# Minibinder mutations against a Flavobacteriales lipoprotein

Target, a lipoprotein from Flavobacteriales (possibly a single domain of it): MFMKENSLILIFAIFLGLTLNSCDRISENYRKEKEIENYTSPYKGLWTGNYSGNENGTLKIEVFKAGNLEIVRTLNNSQYSETFYGTITDYGAFNSTKSQSSGFTILGNLLSQNNTDPSGTWNKNNEAGTWQLKKQ

Starting binder, 71 residues: DEELREMLERAFLRVRLRIRERNDDNDDDDDDAAASEQIAQKLWKIVRYADKSDNESLKIMIIIILQIILQ

Co-folded model of the target and the binder:
């Protein structure tokens, strides 16, 4: 049984061609990987609290390393709960926090003012109110 | 476990960056940015579903799928 040197050469040439054609992309992807590794949201952690107004309930927001959010809203005096998503900016502002199932949207930021817990507004259809969160 | 959680999140973030890069390359404005964000949010929902499961095979499968998307 002969070794197929031509097959090994062909496989090497394919890999070499793929790597040479992707040189600039590999360098840019490496830089992007370093950016991901080096960044951690200042707001990373678990934030819990309440919302009130036309409706009342609880909020649990987990902020992940890159600022992606997982939000759990629970209606007071009910078994209703939903999980939805969003992001937070580097400056602590909520972005894209609208629930696709209910339309509930969290607005504002997680900046602390005068050593008070962050607070802001929410809306859902024609209903609105405020929220308050504390980092756990 | 925590290592798989980090691998899931990292794979997702690479895909999120790729989606945003593709949008920028097309020289599109707010409409394409909104569509790209919707895709990223759907993927993030899937990542969160996988992370919450106790099924390591599901987590690994989602990581592999995300890595294939990066190709």
């Amino acid at each position: 049984m002969f070794m197929k040197e031509n097959s090994l050469i062909l496989i090497f040439a394919i890999f070499l061609g793929l790597t040479l054609n992707s040189c600039d992309r590999i360098s840019e992807n490496y830089r992007k990987e370093k950016e991901i590794e080096n960044y951690t949201s200042p707001y990373k952690g678990l934030w819990t609290g309440n919302y009130s107004g036309n409706e009342n309930g609880t909020l649990k927001i987990e902020v992940f390393k890159a600022g992606n959010l997982e939000i759990v809203r629970t209606l007071n005096n009910s078994q209703y709960s939903e999980t939805f998503y969003g992001t937070i900016t580097d400056y602590g502002a909520f972005n894209s926090t609208k629930s696709q199932s209910s339309g509930f949207t969290i607005l504002g930021n997680l900046l602390s003012q005068n050593n008070t817990d962050p607070s802001g507004t929410w809306n859902k259809n024609n209903e609105a109110g405020t929220w308050q969160l504390k980092k756990q | 476990d925590e290592e798989l959680r980090e691998m899931l999140e990292r794979a997702f973030l690479r895909v999120r960056l790729r989606i945003r890069e593709r949008n920028d390359d097309n020289d599109d404005d707010d409409d394409d940015a909104a569509a790209s964000e919707q895709i990223a949010q759907k993927l993030w929902k899937i990542v969160r579903y996988a992370d919450k499961s106790d099924n390591e095979s599901l987590k690994i499968m989602i990581i592999i799928i995300l890595q294939i998307i990066l190709q």

The site on the target combined a helix (Lys32 to Glu37), strand residues (Phe64, Asn68, Glu70 and Tyr85 to Thr87) and nearby loops (Ala66, Ser96). Binder helix 1 lay against the target helix and the Phe64–Asn68 stretch, while helix 2 covered the strands.

All structures and effects on binding here were computed from predicted interfaces, not measured. Each mutant was built on and compared with the reference, meaning the best design up to that point.

## L17F

L17F scored far below the reference. In helix 1, binder Leu17 had packed against target Lys32 and Ile36, but with phenylalanine the complex could not be modelled with confidence. A broad, rigid ring may fit this helix surface less well than an aliphatic chain.

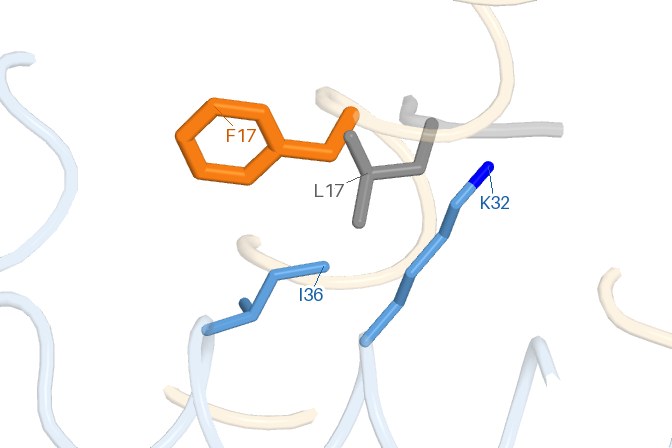
L17F beside target Lys32 and Ile36, with the old side chain gray, the new one orange and target residues blue. Throughout, dashed lines are the polar contacts of just the one model drawn; the discussion ignores those that don't recur across predictions.

## E37Y

E37Y also fell far below the reference. Binder Glu37, in helix 2, had only grazed target Thr87 and Ser96, and the mutant had no reliable pose. Such light contact hardly explained so large a drop.

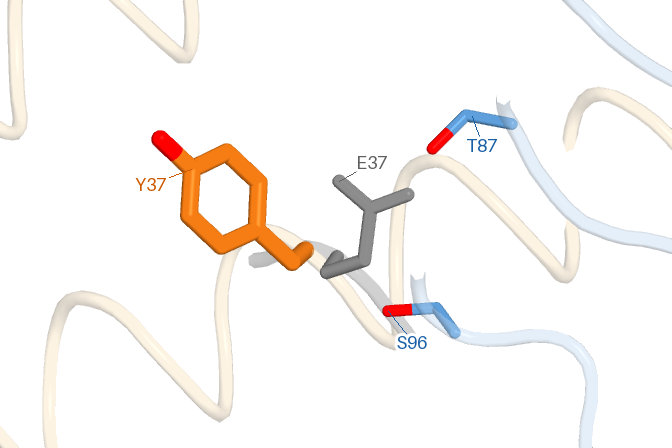
E37Y with target Thr87 and Ser96.

## E37K

Reversing the same charge with E37K gave a score far below the reference, again without a dependable pose. Since tyrosine and lysine both lack a carboxylate, the acidic group near target Thr87 and Ser96 may have mattered more than its sparse contacts suggested.

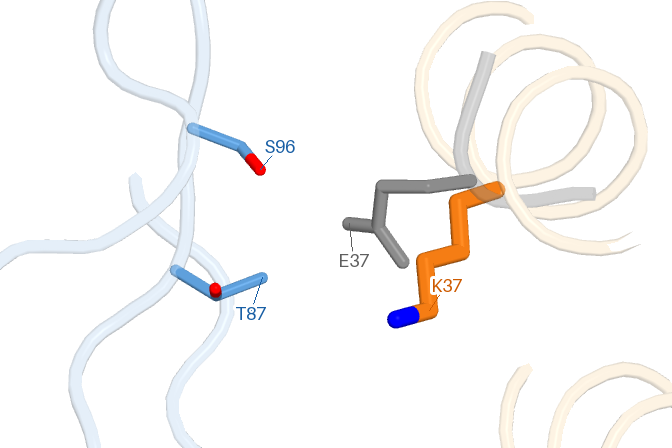
E37K, overlaid on the earlier pose, near target Thr87 and Ser96.

## R10Q+R16L

R10Q+R16L scored below the reference. In helix 1, Arg10 had brushed target Ile36, whereas Gln10 packed on target Glu37. Leu16 could not reproduce the hydrogen bond from Arg16 to target Asn68, and binder Arg14 switched its salt bridge from target Glu33 to Glu37. The lost hydrogen bond was a plausible cost, though neither mutation was tested alone.

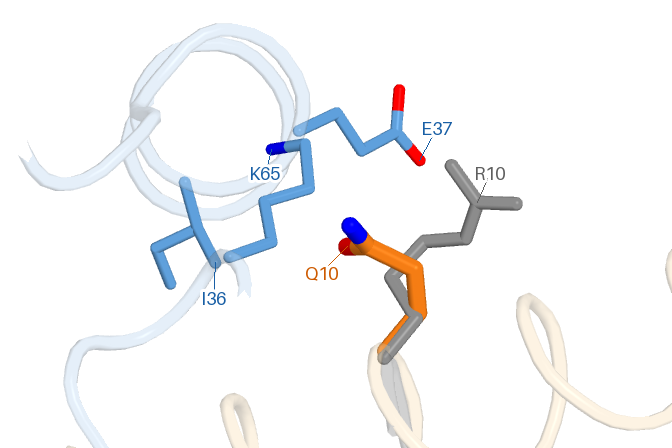
R10Q, with the old binder overlaid on the new pose, near target Ile36, Glu37 and Lys65.

## E9Y+R48A

E9Y+R48A landed far below the reference. Binder Glu9 (helix 1) had packed on target Phe64 and hydrogen-bonded to the Lys65 backbone. Binder Arg48 (helix 2) had lain against target Phe64 and Tyr85 and formed a salt bridge with Glu70, roles alanine is too short to fill. No trustworthy pose emerged, and either mutation could have been responsible.

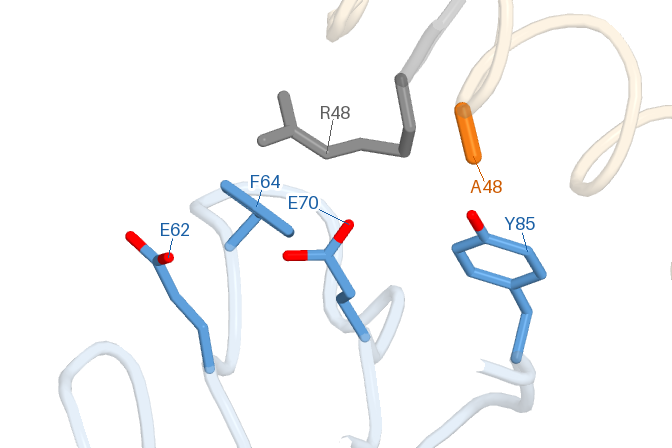
R48A with target Glu62, Phe64, Glu70 and Tyr85.

## E37N+R48K

The more conservative E37N+R48K still scored far below the reference, and its placement was uncertain. Asparagine shortened and neutralized binder position 37. Lysine kept the charge at 48 but lacked the flat guanidinium group that suits packing against aromatics such as target Phe64 and Tyr85. Changing position 37 may have been enough by itself.

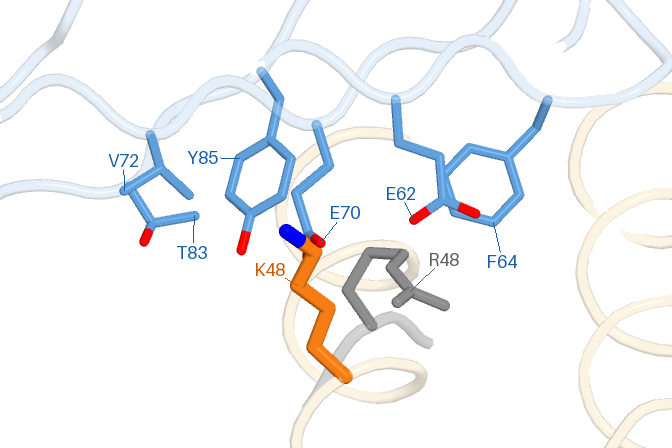
R48K, overlaid on the earlier pose, with target residues including Phe64, Glu70 and Tyr85.

## L13H+W44Y

L13H+W44Y came in far below the reference. Leu13, in helix 1, had packed on target Ile36 and Ala66, a nonpolar patch that seems ill suited to histidine. Trp44, in helix 2, had covered target Phe64, Asn68 and Tyr85 while hydrogen-bonding to the Leu69 backbone, and tyrosine places its donor elsewhere. With no credible pose, the effects could not be separated.

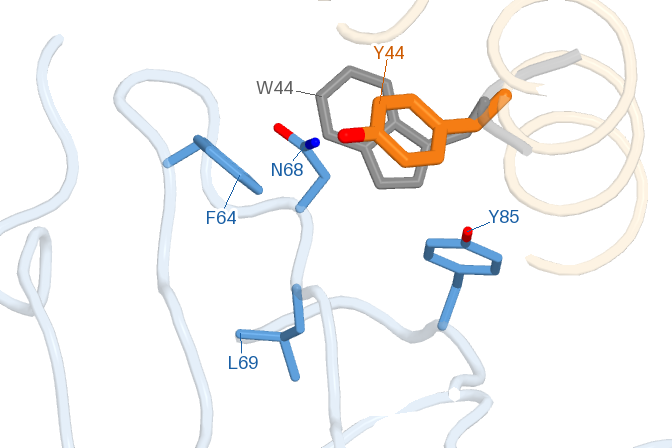
W44Y with target Phe64, Asn68, Leu69 and Tyr85.

## L13I+R48F

For L13I+R48F, the score was far below the reference and the binding mode unresolved. Isoleucine kept binder position 13 hydrophobic but branches nearer the backbone, which might disturb the fit against target Ile36 and Ala66. Phe48 could not supply the salt bridge to target Glu70.

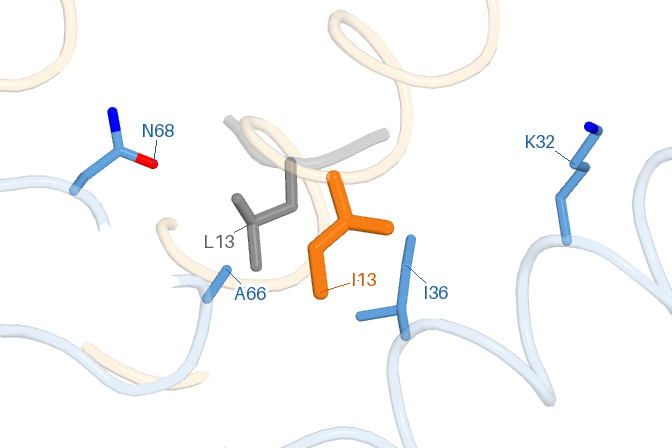
L13I, overlaid on the earlier pose, near target Lys32, Ile36, Ala66 and Asn68.

## A40Q

A40Q scored above the reference and replaced it. Neither alanine nor glutamine at this helix 2 position touched the target consistently, but the pose shifted. Binder Arg10 gained a salt bridge with target Glu33, and binder Glu37 packed on target Ser96. The benefit therefore appeared to be indirect.

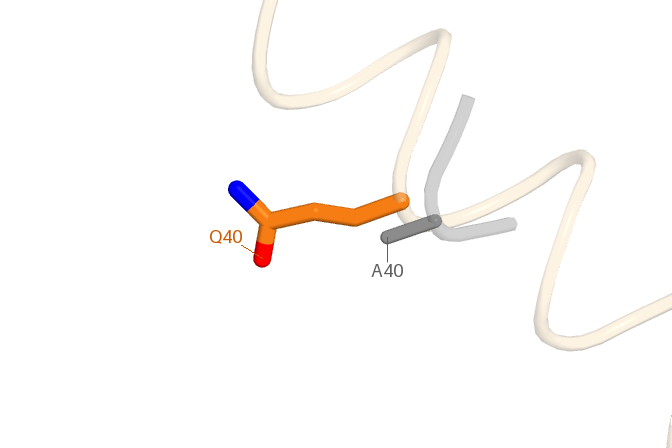
A40Q, with no target residue close enough to be drawn.

## L17M+K45R

L17M+K45R scored above the A40Q reference, and both mutations were carried forward. In the shifted pose, binder Leu17 had reached only target Lys32, whereas Met17 packed on Lys32, Glu35 and Ile36. Arg45, in helix 2, rested on target Tyr85 as lysine had. The contacts pointed to flexible methionine following the helix surface better, but its contribution was not isolated.

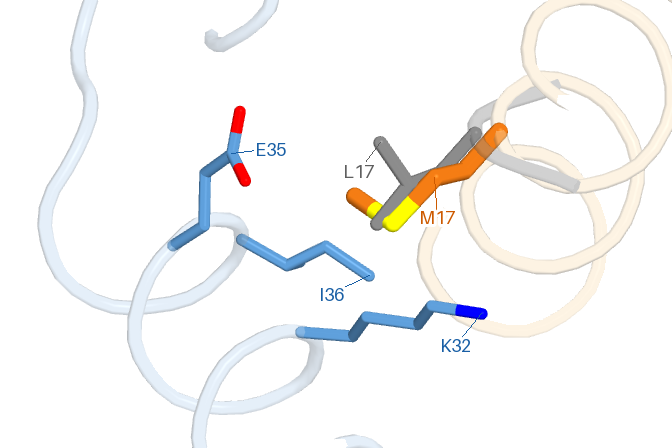
L17M with target Lys32, Glu35 and Ile36.

## R20Q+Q41V

With R20Q+Q41V the score rose above the reference, and this mutant took its place. Binder position 20, in helix 1, made no lasting contact either way. In helix 2, Gln41 had hydrogen-bonded to the target Ser96 backbone, while Val41 packed on Tyr85 and Gly86, a surface that may suit a compact nonpolar group.

New hydrogen bonds joined binder Glu37 to target Thr87 and binder Gln40 to target Asn68. Binder Arg48 stopped packing on target Glu70 but kept the salt bridge. Either mutation could have contributed to the gain.

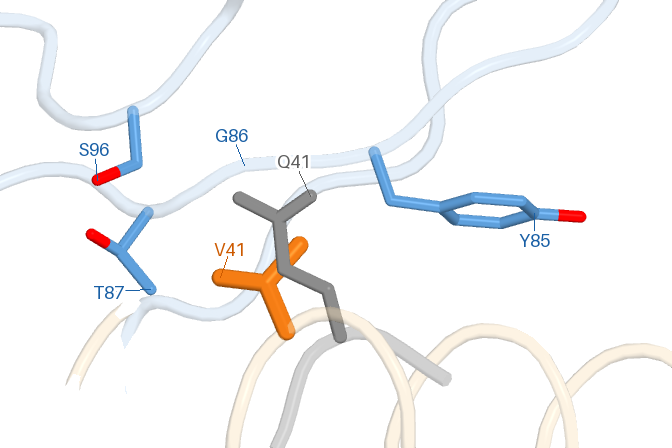
Q41V with target Tyr85, Gly86, Thr87 and Ser96.

## M17F+W44F

M17F+W44F scored far below the reference. Binder Phe17 retained target Ile36 but lost Lys32 and Glu35. Phe44 kept tryptophan's packing partners but, having no indole NH, lost the hydrogen bond to the target Leu69 backbone. Binder Arg16 also let go of target Asn68, and added contacts from binder Arg5 and Glu9 evidently did not compensate.

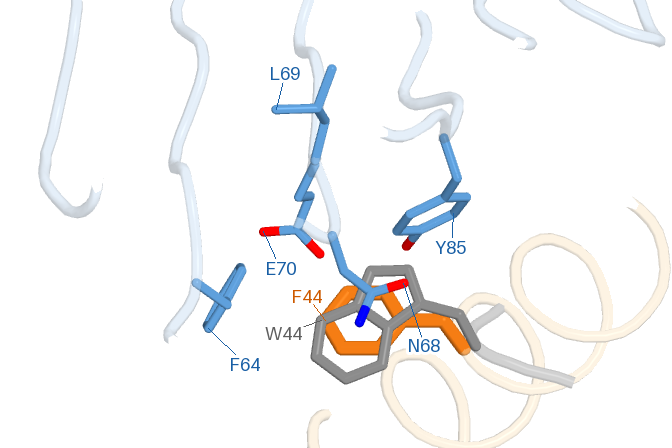
W44F with target Phe64, Asn68, Leu69, Glu70 and Tyr85.

## M17F

On its own, M17F also scored far below the reference. The ring packed on target Ile36 and Tyr39, leaving Lys32 and Glu35. Binder Arg10 lost its salt bridge to target Glu33, and binder Glu37 its packing on target Ser96. As with L17F, phenylalanine alone sufficed for a large drop, perhaps by unsettling how both helices sat.

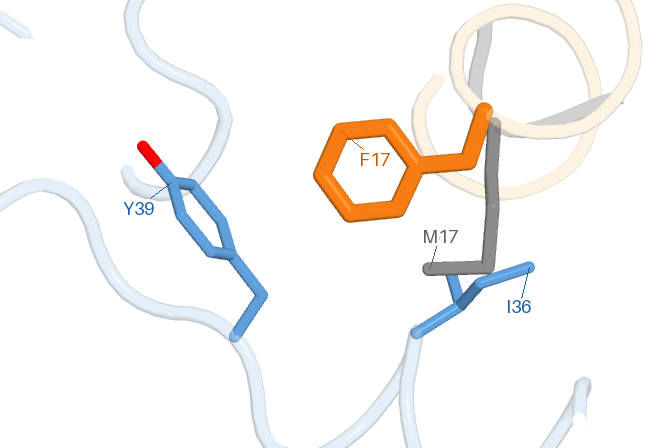
M17F, with the old binder overlaid on the new pose, near target Ile36 and Tyr39.

## F12L+R16K

F12L+R16K ended far below the reference. In helix 1, Phe12 had packed on target Asn68, which the smaller leucine only skimmed. Arg16 had hydrogen-bonded to target Asn68 and the Ala66 backbone, but Lys16 held neither. Binder Gln40 lost its bond to Asn68 too, so weaker engagement of this residue probably outweighed new packing on target Ile36 and Tyr39.

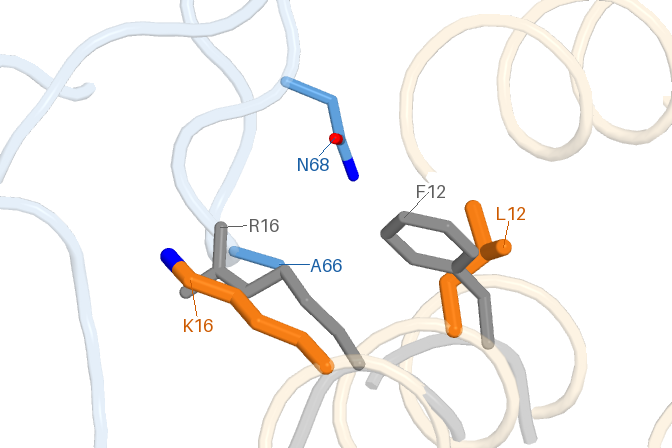
F12L+R16K, with the old binder overlaid on the new pose, near target Ala66 and Asn68.

## E37T+K52R

E37T+K52R scored far below the reference. Binder Thr37 only glanced off target Thr87, Asn95 and Ser96, and the Gln40 bond to target Asn68 disappeared. Arg52, in helix 2, preserved lysine's salt bridge with target Glu70. Suspicion thus fell on position 37, where threonine lacked glutamate's reach and charge.

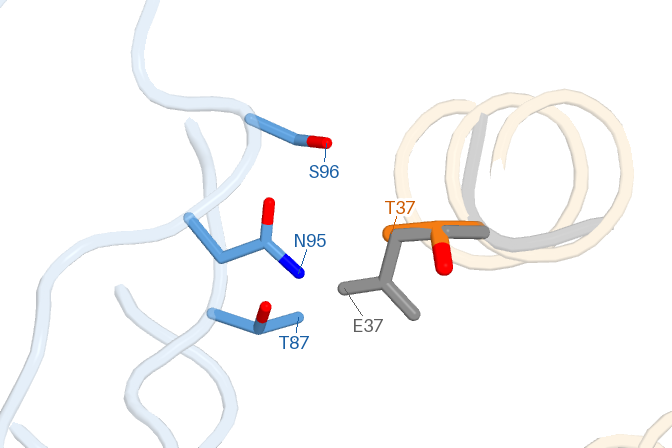
E37T, with the old binder overlaid on the new pose, near target Thr87, Asn95 and Ser96.

## E21R+V41N

E21R+V41N finished below the reference. In helix 1, Arg21 replaced a salt bridge to target Lys32 with a likely repulsion. Binder Asn41 traded packing on target Tyr85 and Gly86 for a hydrogen bond to the Ser96 backbone. Binder Glu37 moved its bond from target Thr87 to Ser96, and binder Gln40 released target Asn68. Both mutations plausibly contributed.

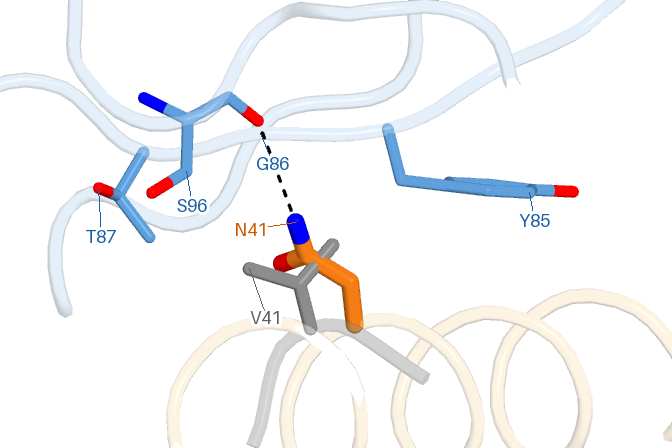
V41N with target Tyr85, Gly86, Thr87 and Ser96.

## R16K+W44F

R16K+W44F scored below the reference. This time binder Lys16 kept the hydrogen bonds to target Ala66 and Asn68, so lysine could serve here in some settings. Binder Phe44 again packed without bonding to target Leu69, one possible cause of the drop. Binder Arg10 and Met17 also lost target Glu33 and Lys32, respectively.

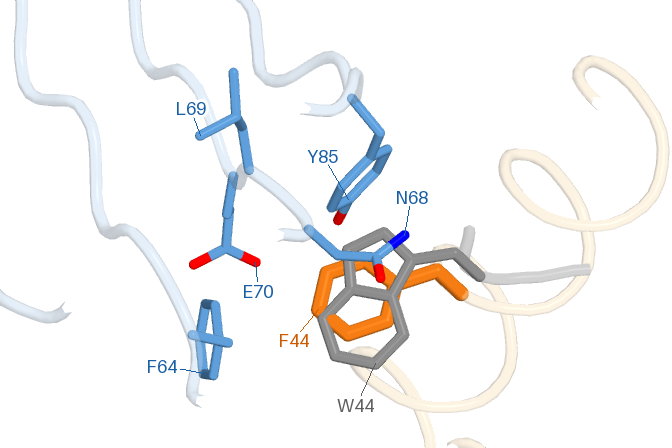
W44F among target Phe64, Asn68, Leu69, Glu70 and Tyr85.

## F12L+Q67N

F12L+Q67N dropped far below the reference. Binder position 67, in helix 3, had no persistent target contact before or after, while Leu12 again made only marginal contact with target Asn68. Binder Arg10, Leu13 and Glu37 lost their links to target Glu33, Ala66 and Thr87, respectively. Both F12L mutants fell steeply, which implicated the missing ring without isolating it.

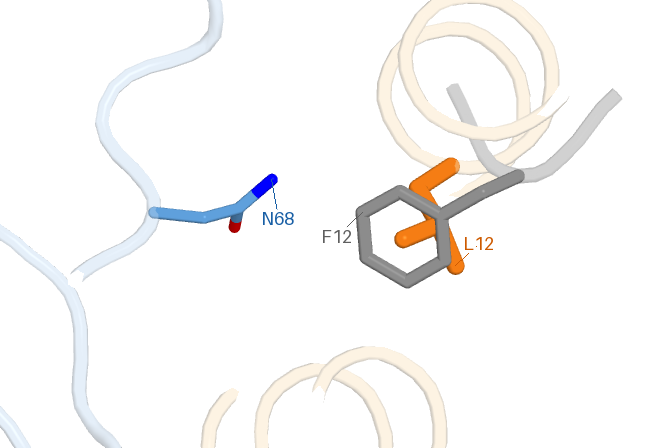
F12L with target Asn68.

## R16K+M17F

R16K+M17F scored far below the reference. The pose shifted, with binder Lys16 leaving target Ala66 and Asn68 to hydrogen-bond with Tyr39 and form a salt bridge with Asp90. Binder Phe17 packed on target Glu35, Ile36 and Tyr39, and binder Glu37 lost its bond to target Thr87. The new contacts did not offset these changes, consistent with the other Phe17 mutants.

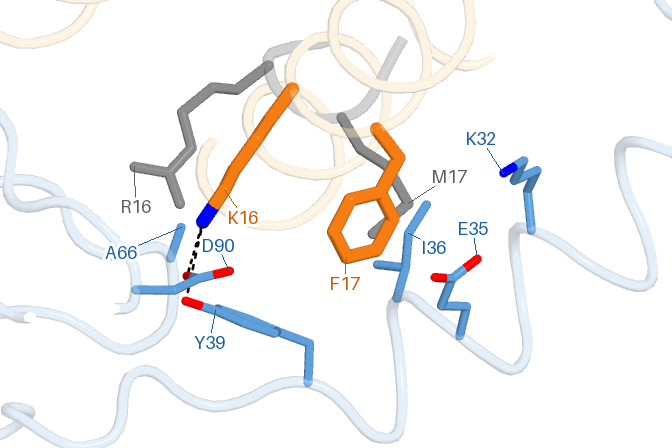
R16K+M17F, with the old binder overlaid on the new pose, near target Lys32, Glu35, Ile36, Tyr39, Ala66 and Asp90.

## Final design

The best design was L17M+R20Q+A40Q+Q41V+K45R, which scored far above the start and had a confidently predicted interface.

Final sequence: DEELREMLERAFLRVRMRIQERNDDNDDDDDDAAASEQIQVKLWRIVRYADKSDNESLKIMIIIILQIILQ

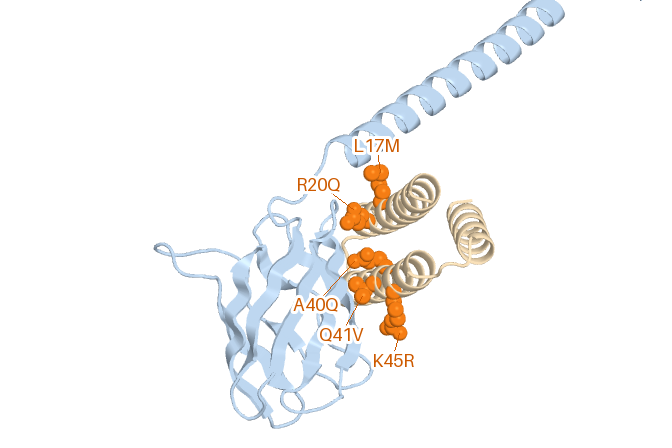
The final complex, with the target pale blue, the binder pale orange and the mutated side chains as orange spheres.

## What the target wants

On binder helix 1, the predictions favored aliphatic side chains, Leu13 and Met17, against the target helix around Ile36. Complementary charges flanked them, with Arg10 and Arg14 facing target Glu33 and Glu21 facing target Lys32. Target Asn68 was held by the binder's Phe12 ring and by hydrogen bonds from Arg16 and Gln40.

On helix 2, they favored acidic Glu37 at target Thr87 and Ser96, and compact Val41 on target Tyr85 and Gly86. Trp44 combined aromatic packing with a bond to the target Leu69 backbone. Arg45 lay on target Tyr85, while Arg48 and Lys52 supplied positive charge for target Glu70.

The clearest things to avoid, supported by single mutations, were phenylalanine at binder position 17 and tyrosine or lysine at 37. Combined mutations argued less directly against shrinking Phe12, replacing Leu13, Trp44 or Arg48, and placing a positive charge at 21.